# A nanobody against a bacterial hydrogenase maturation protease

Target, a bacterial hydrogenase maturation protease (possibly one domain of it): MSSRGDKLIFGLGNPILSDDSLGIRVVERLMAEHRDNGVVFETGSIGGFRILDVINGFKEVVFVDSTPGENPGSFKKLGLEDLSHSWHLTSPHTINLYTAIHLGNRLGMEMPEDIRIYVMEVNPNQEFGEELSDEVKKNIDSFVEFIKKEELGG

Starting nanobody, numbered sequentially along the chain: QVQLVESGGGLVQAGDSLTLSCAASGRTSSIQESGWFRQHPGKEREFVASIDSATGSTYYADSVKGRFTISRDDVKNMVYLQMNSLKPEDTAVYYCAALAPIDPSNPYDLDVYWGQGTQVTVSS

This is the structural model for those sequences.
Amino acid sequence: MSSRGDKLIFGLGNPILSDDSLGIRVVERLMAEHRDNGVVFETGSIGGFRILDVINGFKEVVFVDSTPGENPGSFKKLGLEDLSHSWHLTSPHTINLYTAIHLGNRLGMEMPEDIRIYVMEVNPNQEFGEELSDEVKKNIDSFVEFIKKEELGG
Amino acid sequence: QVQLVESGGGLVQAGDSLTLSCAASGRTSSIQESGWFRQHPGKEREFVASIDSATGSTYYADSVKGRFTISRDDVKNMVYLQMNSLKPEDTAVYYCAALAPIDPSNPYDLDVYWGQGTQVTVSS
Repeated sequence: MSSRGDKLIFGLGNPILSDDSLGIRVVERLMAEHRDNGVVFETGSIGGFRILDVINGFKEVVFVDSTPGENPGSFKKLGLEDLSHSWHLTSPHTINLYTAIHLGNRLGMEMPEDIRIYVMEVNPNQEFGEELSDEVKKNIDSFVEFIKKEELGG
Repeated sequence: QVQLVESGGGLVQAGDSLTLSCAASGRTSSIQESGWFRQHPGKEREFVASIDSATGSTYYADSVKGRFTISRDDVKNMVYLQMNSLKPEDTAVYYCAALAPIDPSNPYDLDVYWGQGTQVTVSS
């Protein structure tokens, strides 16, 4: 039940698991650089049911997440249709997100018209800690700029 | 494969407390998340609260934070919603929900199982 804006950018992750915090950190950087009205920034580790409360009432929703993969530091943009292929293999956050979005549609909730997901691949073996890996550190600036260009510079 | 039955609804006055219960049966060990939704007259269902089966982490809609508490009893396969300081705007049909695999061989193909709902009415 958000009535504040048309667009939400949500950073997914776990702040105490090194590279799994990537989505949170990226969105925190975007928020620090872009405080304009009309775009709401949130971060967190969320379950499938909670995400319905978070996204309800927004026209556009952008998720930022990390995913285990063979090429840490590489990143891409996904649509909702891509979730059933890419996300099956790689992220618990994403599986819950996919289910929650489809549930919201089945319930007739005010779901976003457009959903976009940005992911960076990270090492599958995550450790407790707040430090990002070297591969993520090398690529995080490019990832932030990519998202900023696609979502905030237009 | 998962069946949910709510109980505990009723008519109360503003300021009162009420506890809703949800009994789960069937493949209850496959439930990944449990929650409560509510539907106001003429409106869509909205999220109220949830609890993660593995971690026990709880989440609440802003409209109920500080007043409602979700909890569970894994031995009895029960999920509860303690509702305190009830307001007329809490009037709704409350639904128990469980997120679980449709097919145990594919844990990524999840669906939501619903109870039949229980009416809560808060008069002023």

All structures and all changes in binding described here were computed, and none was checked by experiment.

## CDR2 and CDR3 at Phe49, Ile95 and Arg106

The first variant combined Ser50Tyr in CDR2 with Tyr108Asp in CDR3. The binder's Ser50 had rested against target Phe49, and its Tyr108 against target Ile95. The pair was predicted to make a far looser binder than the starting design. No reliable pose emerged. A tyrosine may have crowded Phe49, or a carboxylate may have suited Ile95 poorly.

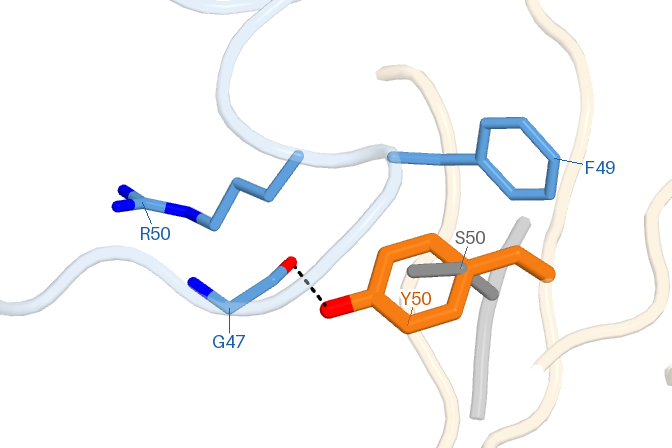
Ser50Tyr near target Gly47, Phe49 and Arg50, with the old side chain in gray, the new one in orange and target residues in blue. These views use one predicted model apiece and draw its polar contacts as dashes; the description keeps to bonds found in a majority of the models.

Next came Leu110Ile and Val112Ala, both in CDR3. Leu110 had only grazed target Ile95, Asn96 and Thr99, while Val112 lay against Phe49 and Leu103. So edited, the binder was predicted to bind more strongly, and it became the best design so far. Ile110 settled onto Ile95, Ala112 kept valine's partners, and the binder's Leu99 gained contact with target Gly48. The reshaped loop probably fitted this hydrophobic surface better, though neither substitution could be credited alone.

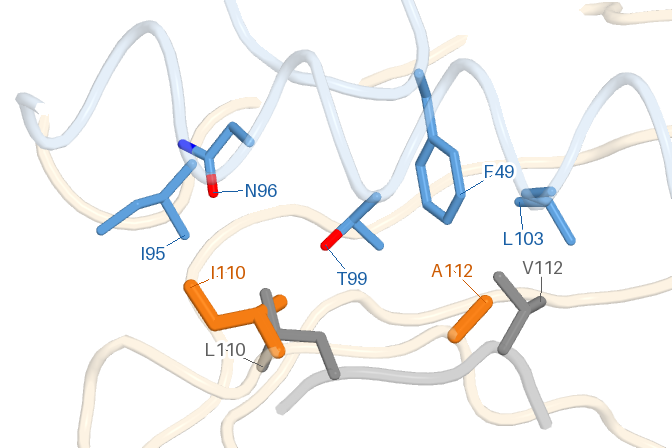
Leu110Ile and Val112Ala with target Phe49, Ile95, Asn96, Thr99 and Leu103.

Gly35Ser in CDR1 was then paired with Asp111Val in CDR3. Gly35 had brushed target Phe49, and Asp111 had formed a salt bridge with target Arg106. The substitutions were expected to weaken binding and were dropped. Ser35 did pack against Phe49, but Val111 found no lasting partner, so the lost charge pair was the likelier cause.

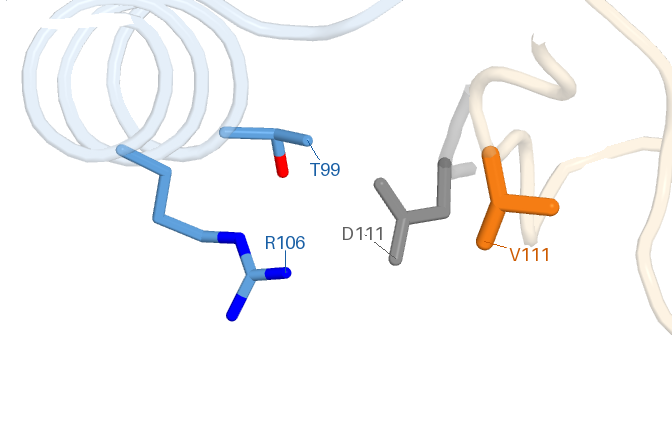
Asp111Val near target Thr99 and Arg106.

Another variant joined Asp111Ser to Tyr59Leu in CDR2. Asp111 still held Arg106, while Tyr59 lay against target Arg50 and Asp53 and hydrogen-bonded to the latter. With this pair, the binder was predicted to hold the target far more loosely. It could not be placed with confidence, perhaps because polar contacts were removed from separate parts of the interface at once.

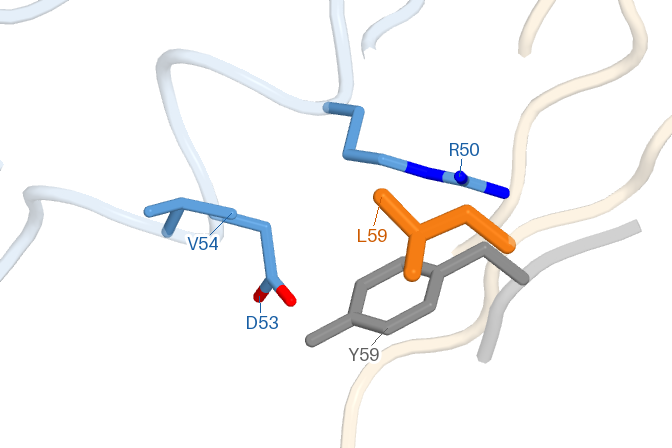
Ser and other neighbours aside, Tyr59Leu is shown with target Arg50, Asp53 and Val54.

Ser50Tyr returned, this time with Ile110Leu, exchanging the residues that touched target Phe49 and Ile95, respectively. The result was likely a far looser binder than the best design so far, with no dependable pose. Since the starting design had accommodated Leu110, suspicion fell mainly on the bulky tyrosine.

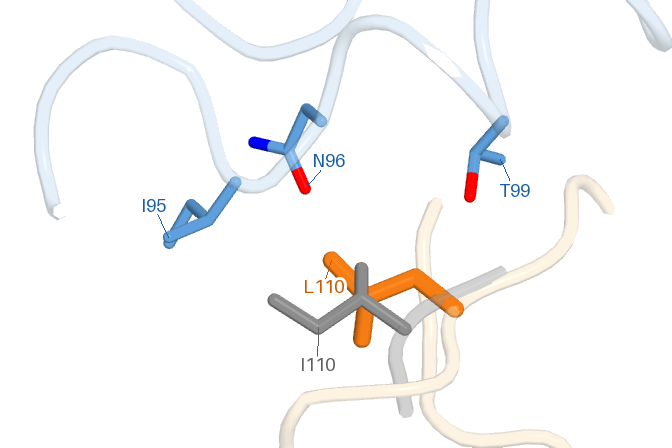
Ile110Leu near target Ile95, Asn96 and Thr99.

## The CDR residues surrounding Phe49

In CDR1, Glu33Thr was tried with Ser34Asn. Glu33 had packed against target Phe49 and hydrogen-bonded to its backbone, whereas Ser34 hardly reached that residue. The edited binder was predicted to bind much less strongly. No convincing complex formed. Threonine may have been too short to replace glutamate's hydrogen bond, although Asn34 could also have contributed.

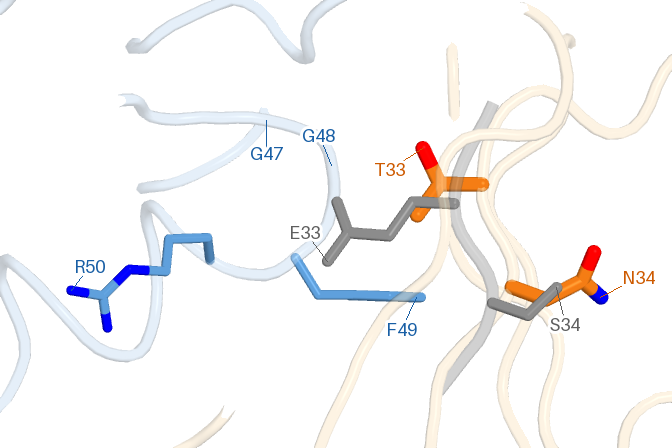
Glu33Thr and Ser34Asn with target Gly47, Gly48, Phe49 and Arg50.

Ala98Val and Tyr108Arg both altered CDR3. Ala98 had skimmed target Phe49, and Tyr108 by now made no steady contact with the target. The pair was expected to leave binding about as it was, and was not kept. Val98 remained marginal, while Arg108 reached target Trp87. Arginine often lies favorably against an aromatic ring, but here the contact brought no evident net gain.

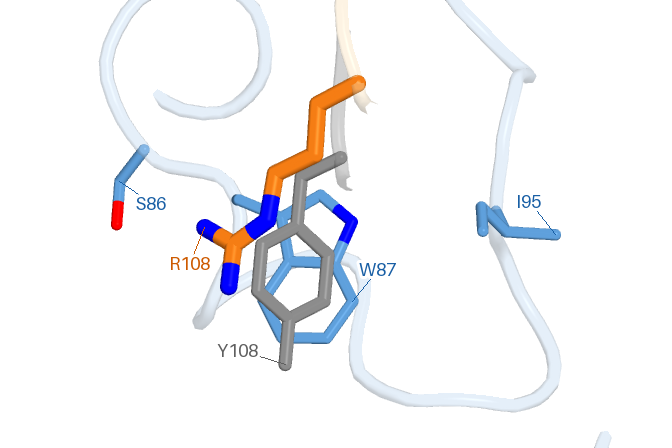
Tyr108Arg near target Ser86, Trp87 and Ile95.

Gly35Leu and Ser50Gly changed two neighbours of target Phe49, which Gly35 had touched faintly and Ser50 more fully. With both in place, predicted binding was much looser. The model gave no trustworthy pose. Leucine may have filled space that the ring needed, while glycine may have withdrawn support from it.

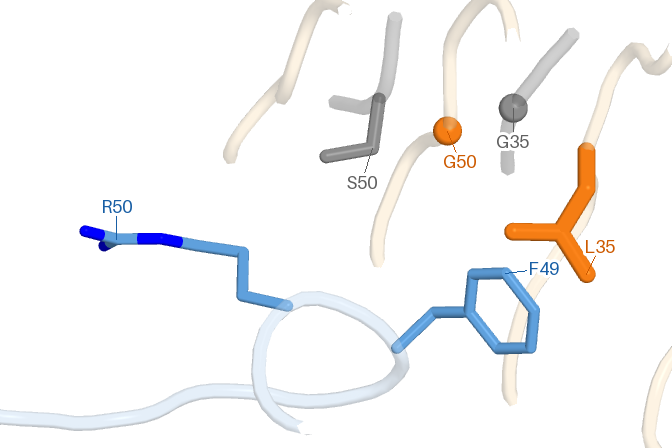
Gly35Leu and Ser50Gly with target Phe49 and Arg50.

Tyr59Leu was next combined with Leu99Tyr in CDR3. Tyr59 had engaged target Arg50 and Asp53, and Leu99 had covered Gly48 and Phe49. This likely made a far looser binder, for which no pose could be established. A larger ring at 99 might have crowded the target, but Tyr59Leu had already appeared in a similarly poor variant.

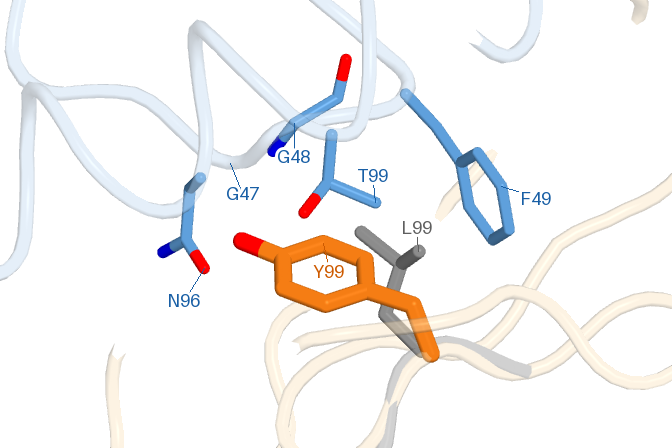
Leu99Tyr, laid onto the earlier design's pose, near target Gly47, Gly48, Phe49, Asn96 and Thr99.

Gly35Asp, Tyr59Phe and Ile110Pro came together. Gly35 had bordered target Phe49, Tyr59 had contacted Arg50 and Asp53, and Ile110 had leaned on Ile95. The binder was predicted to bind far less strongly and had no well-defined pose. A charge beside Phe49, the missing tyrosine hydroxyl and a proline constraining CDR3 were all plausible causes.

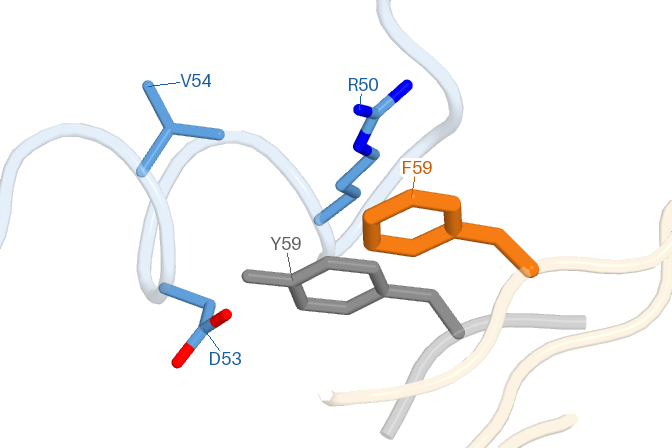
Tyr59Phe near target Arg50, Asp53 and Val54.

Ala98Gly and Asp111Leu replaced a residue at the fringe of target Phe49 and the salt-bridge partner of Arg106. They were expected to weaken binding and were set aside. Gly98 stayed peripheral, Leu111 made no stable contact, and the binder's Ala112 lost touch with Phe49. As with Val111, a hydrophobic side chain apparently could not stand in for the carboxylate, though glycine may also have loosened the loop.

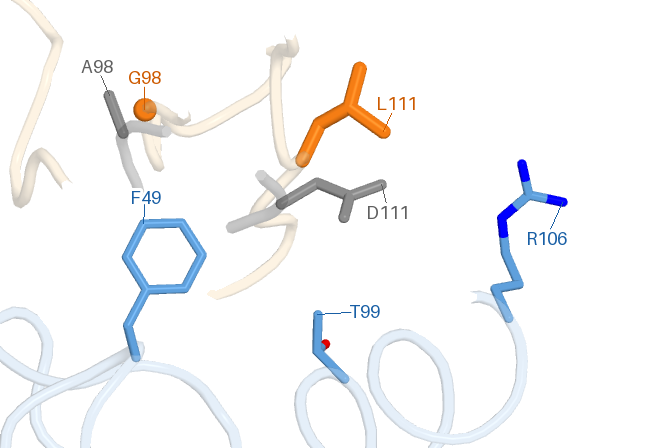
Asp111Leu and Ala98Gly with target Phe49, Thr99 and Arg106.

Glu33Thr reappeared alongside Gly35Tyr and Ala98Ile. Glu33 had bonded to the backbone of target Phe49, which Gly35 and Ala98 scarcely touched. With this trio, the binder was predicted to bind far more loosely. Its placement was unreliable. Shortening residue 33 while enlarging two other neighbours of Phe49 could have both removed an anchor and cramped the site.

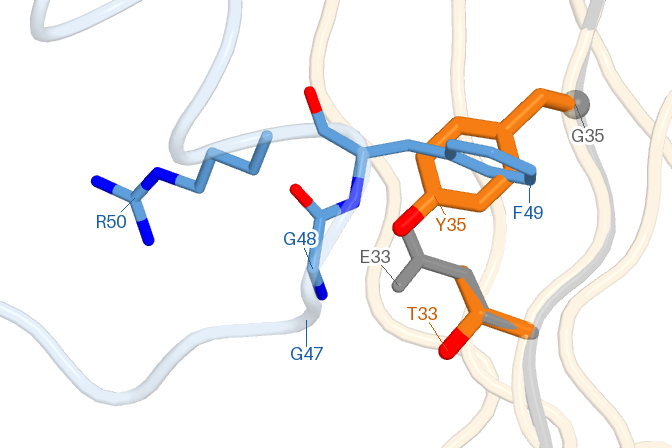
Glu33Thr and Gly35Tyr, laid onto the earlier design's pose, with target Gly47, Gly48, Phe49 and Arg50.

Within CDR2, Ser50Thr was paired with Tyr59Leu. Ser50 had met target Phe49, and Tyr59 had met Arg50 and Asp53. Relative to the best design so far, this was likely a much looser binder, again without a credible pose. Threonine adds only a methyl group, and the recurring Leu59 left it unclear whether that addition mattered.

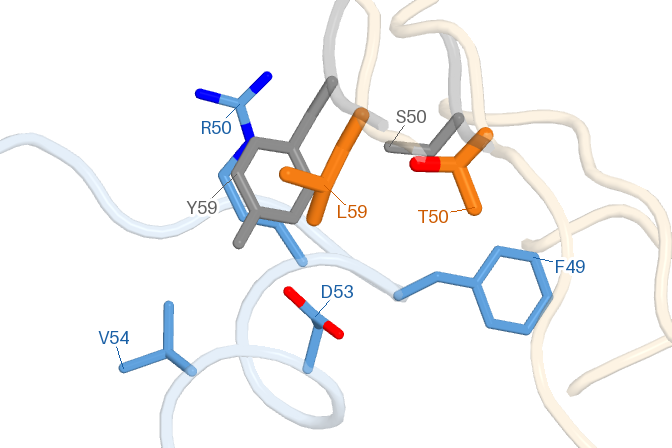
Tyr59Leu and Ser50Thr with target Phe49, Arg50, Asp53 and Val54.

## The center and rim of the site

Gln32Arg and Ser34Asp both lay in CDR1. Gln32 had made no persistent target contact, and Ser34 only a glancing one with Phe49. The edited binder was predicted to bind more strongly and became the best design so far. Arg32 hydrogen-bonded to the backbone of target Pro92 and packed against His93, while Asp34 remained marginal. Arginine's length and hydrogen-bond donors suit an exposed loop backbone, making it the likelier contributor, although it was not tested alone.

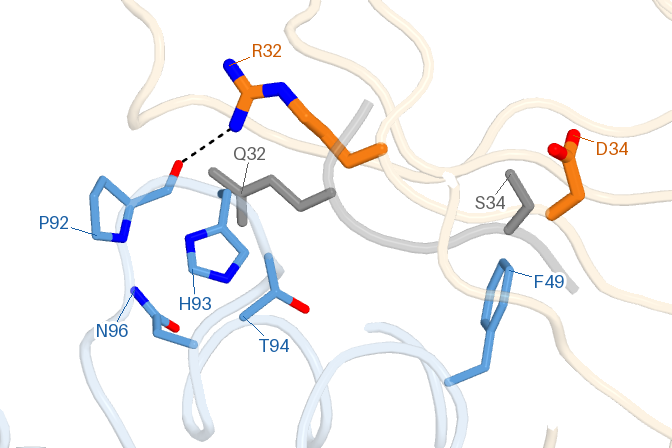
Gln32Arg and Ser34Asp with target Phe49, Pro92, His93, Thr94 and Asn96.

Tyr59Pro was then tried with Asn106Asp in CDR3. Tyr59 had packed against target Arg50 and Asp53 and hydrogen-bonded to Asp53, while the binder's Asn106 had no regular partner. Binding was expected to stay about the same, and the pair was not carried forward. Pro59 kept only the Arg50 contact, and the new aspartate did not engage the target. The bond to Asp53 thus appeared dispensable in this background, and the contacts did not explain why proline fared better than leucine or phenylalanine had.

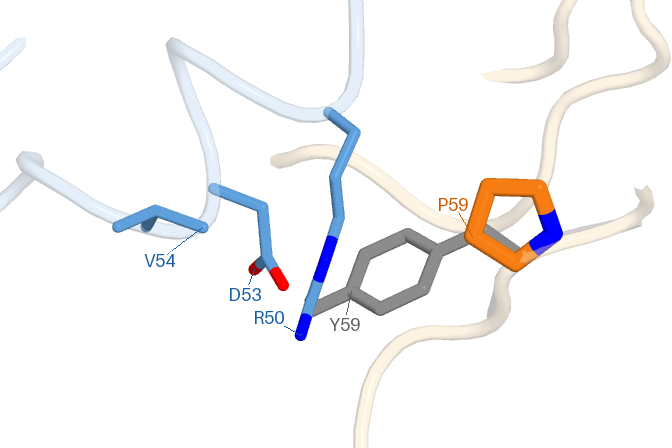
Tyr59Pro near target Arg50, Asp53 and Val54.

Arg32Trp, Ala97Gly and Ile110Phe were introduced together. Arg32 had held target Pro92 and His93, Ala97 in CDR3 had touched Phe49, and Ile110 now lay along His93, Thr94 and Ile95. The modelled binder bound far more loosely, with no secure pose. Two large aromatics may have overfilled the space along the target loop, while glycine removed a methyl group beside Phe49.

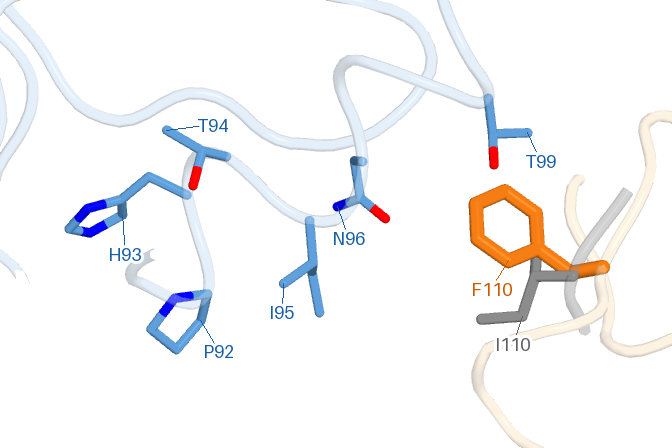
Ile110Phe near target Pro92, His93, Thr94, Ile95, Asn96 and Thr99.

Tyr59Glu and Ala97Trp replaced the partner of target Arg50 and Asp53 and a small neighbour of Phe49. The pair likely made a far looser binder, and no pose was convincing. Tryptophan probably competed with Phe49 for space, and glutamate, despite the nearby Arg50, may have been repelled by Asp53.

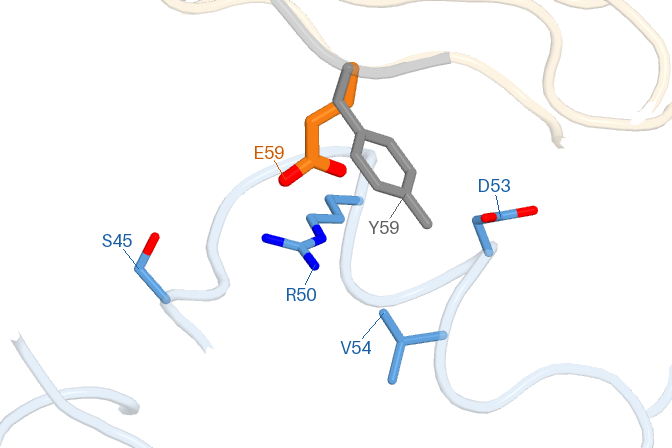
Tyr59Glu, laid onto the earlier design's pose, near target Ser45, Arg50, Asp53 and Val54.

Asp34Ser, a reversion, was combined with Thr55Ser in CDR2 and Leu99Ala. Asp34 had grazed target Phe49, Thr55 had no steady contact, and Leu99 lay against Gly48, Phe49 and Ile95. So edited, the binder was predicted to bind more strongly, and all three were kept. Ser34 stayed marginal and Ser55 unengaged, while Ala99 retained Phe49 and Ile95 but released Gly48. The binder's Arg32 gained a backbone hydrogen bond to target His93 and packing against Thr94, and Glu33 bonded to Thr94. Trimming residue 99 may have let CDR1 approach this loop, though no variant isolated that effect.

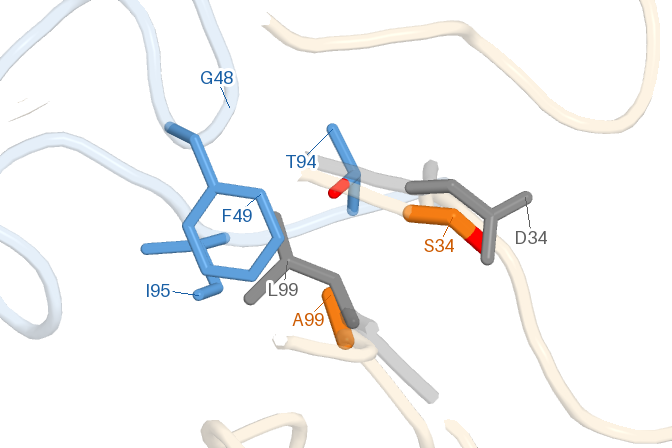
Leu99Ala and Asp34Ser with target Gly48, Phe49, Thr94 and Ile95.

## The whole interface

That variant was the best overall, differing from the start by Gln32Arg, Thr55Ser, Leu99Ala, Leu110Ile and Val112Ala. It was predicted to bind far better than the starting nanobody, although confidence in the modelled interface was only moderate.

Final nanobody: QVQLVESGGGLVQAGDSLTLSCAASGRTSSIRESGWFRQHPGKEREFVASIDSASGSTYYADSVKGRFTISRDDVKNMVYLQMNSLKPEDTAVYYCAAAAPIDPSNPYDIDAYWGQGTQVTVSS

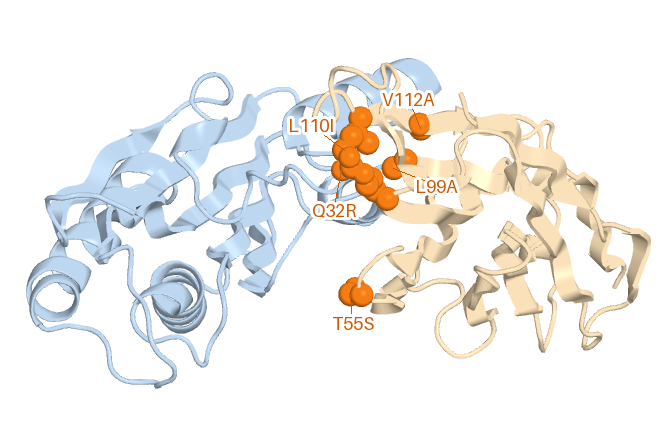
The final complex, with the target in pale blue, the binder in pale orange and side chains that differ from the start as orange spheres.

The predictions favored a binder that left room for target Phe49. Framework Phe37 and Phe47 supplied aromatic packing, and small residues completed the enclosure: Ser50, Ala97, Ala99 and Ala112, with Gly35 at its edge. Framework Trp114 covered target Leu103 and Leu107, with Arg45 and Glu44 extending the contact over Leu107 to Met109, though none of these framework residues was varied.

Around that core, the favored design offered the target's Pro92–Ile95 loop a long hydrogen-bond donor, Arg32, and a branched hydrophobic side chain, Ile110. Glu33 linked the Phe49 backbone to Thr94, and Asp111 supplied a negative charge for target Arg106. Tyr59 suited target Arg50 and Asp53, although a variant with proline there did about as well.

The predictions argued against bulky residues at binder positions 35, 50, 97 and 99, against shortening Glu33, and against removing the charge at 111. Because every variant carried several substitutions, these preferences remain inferences, best supported where the same pattern recurred with different partners.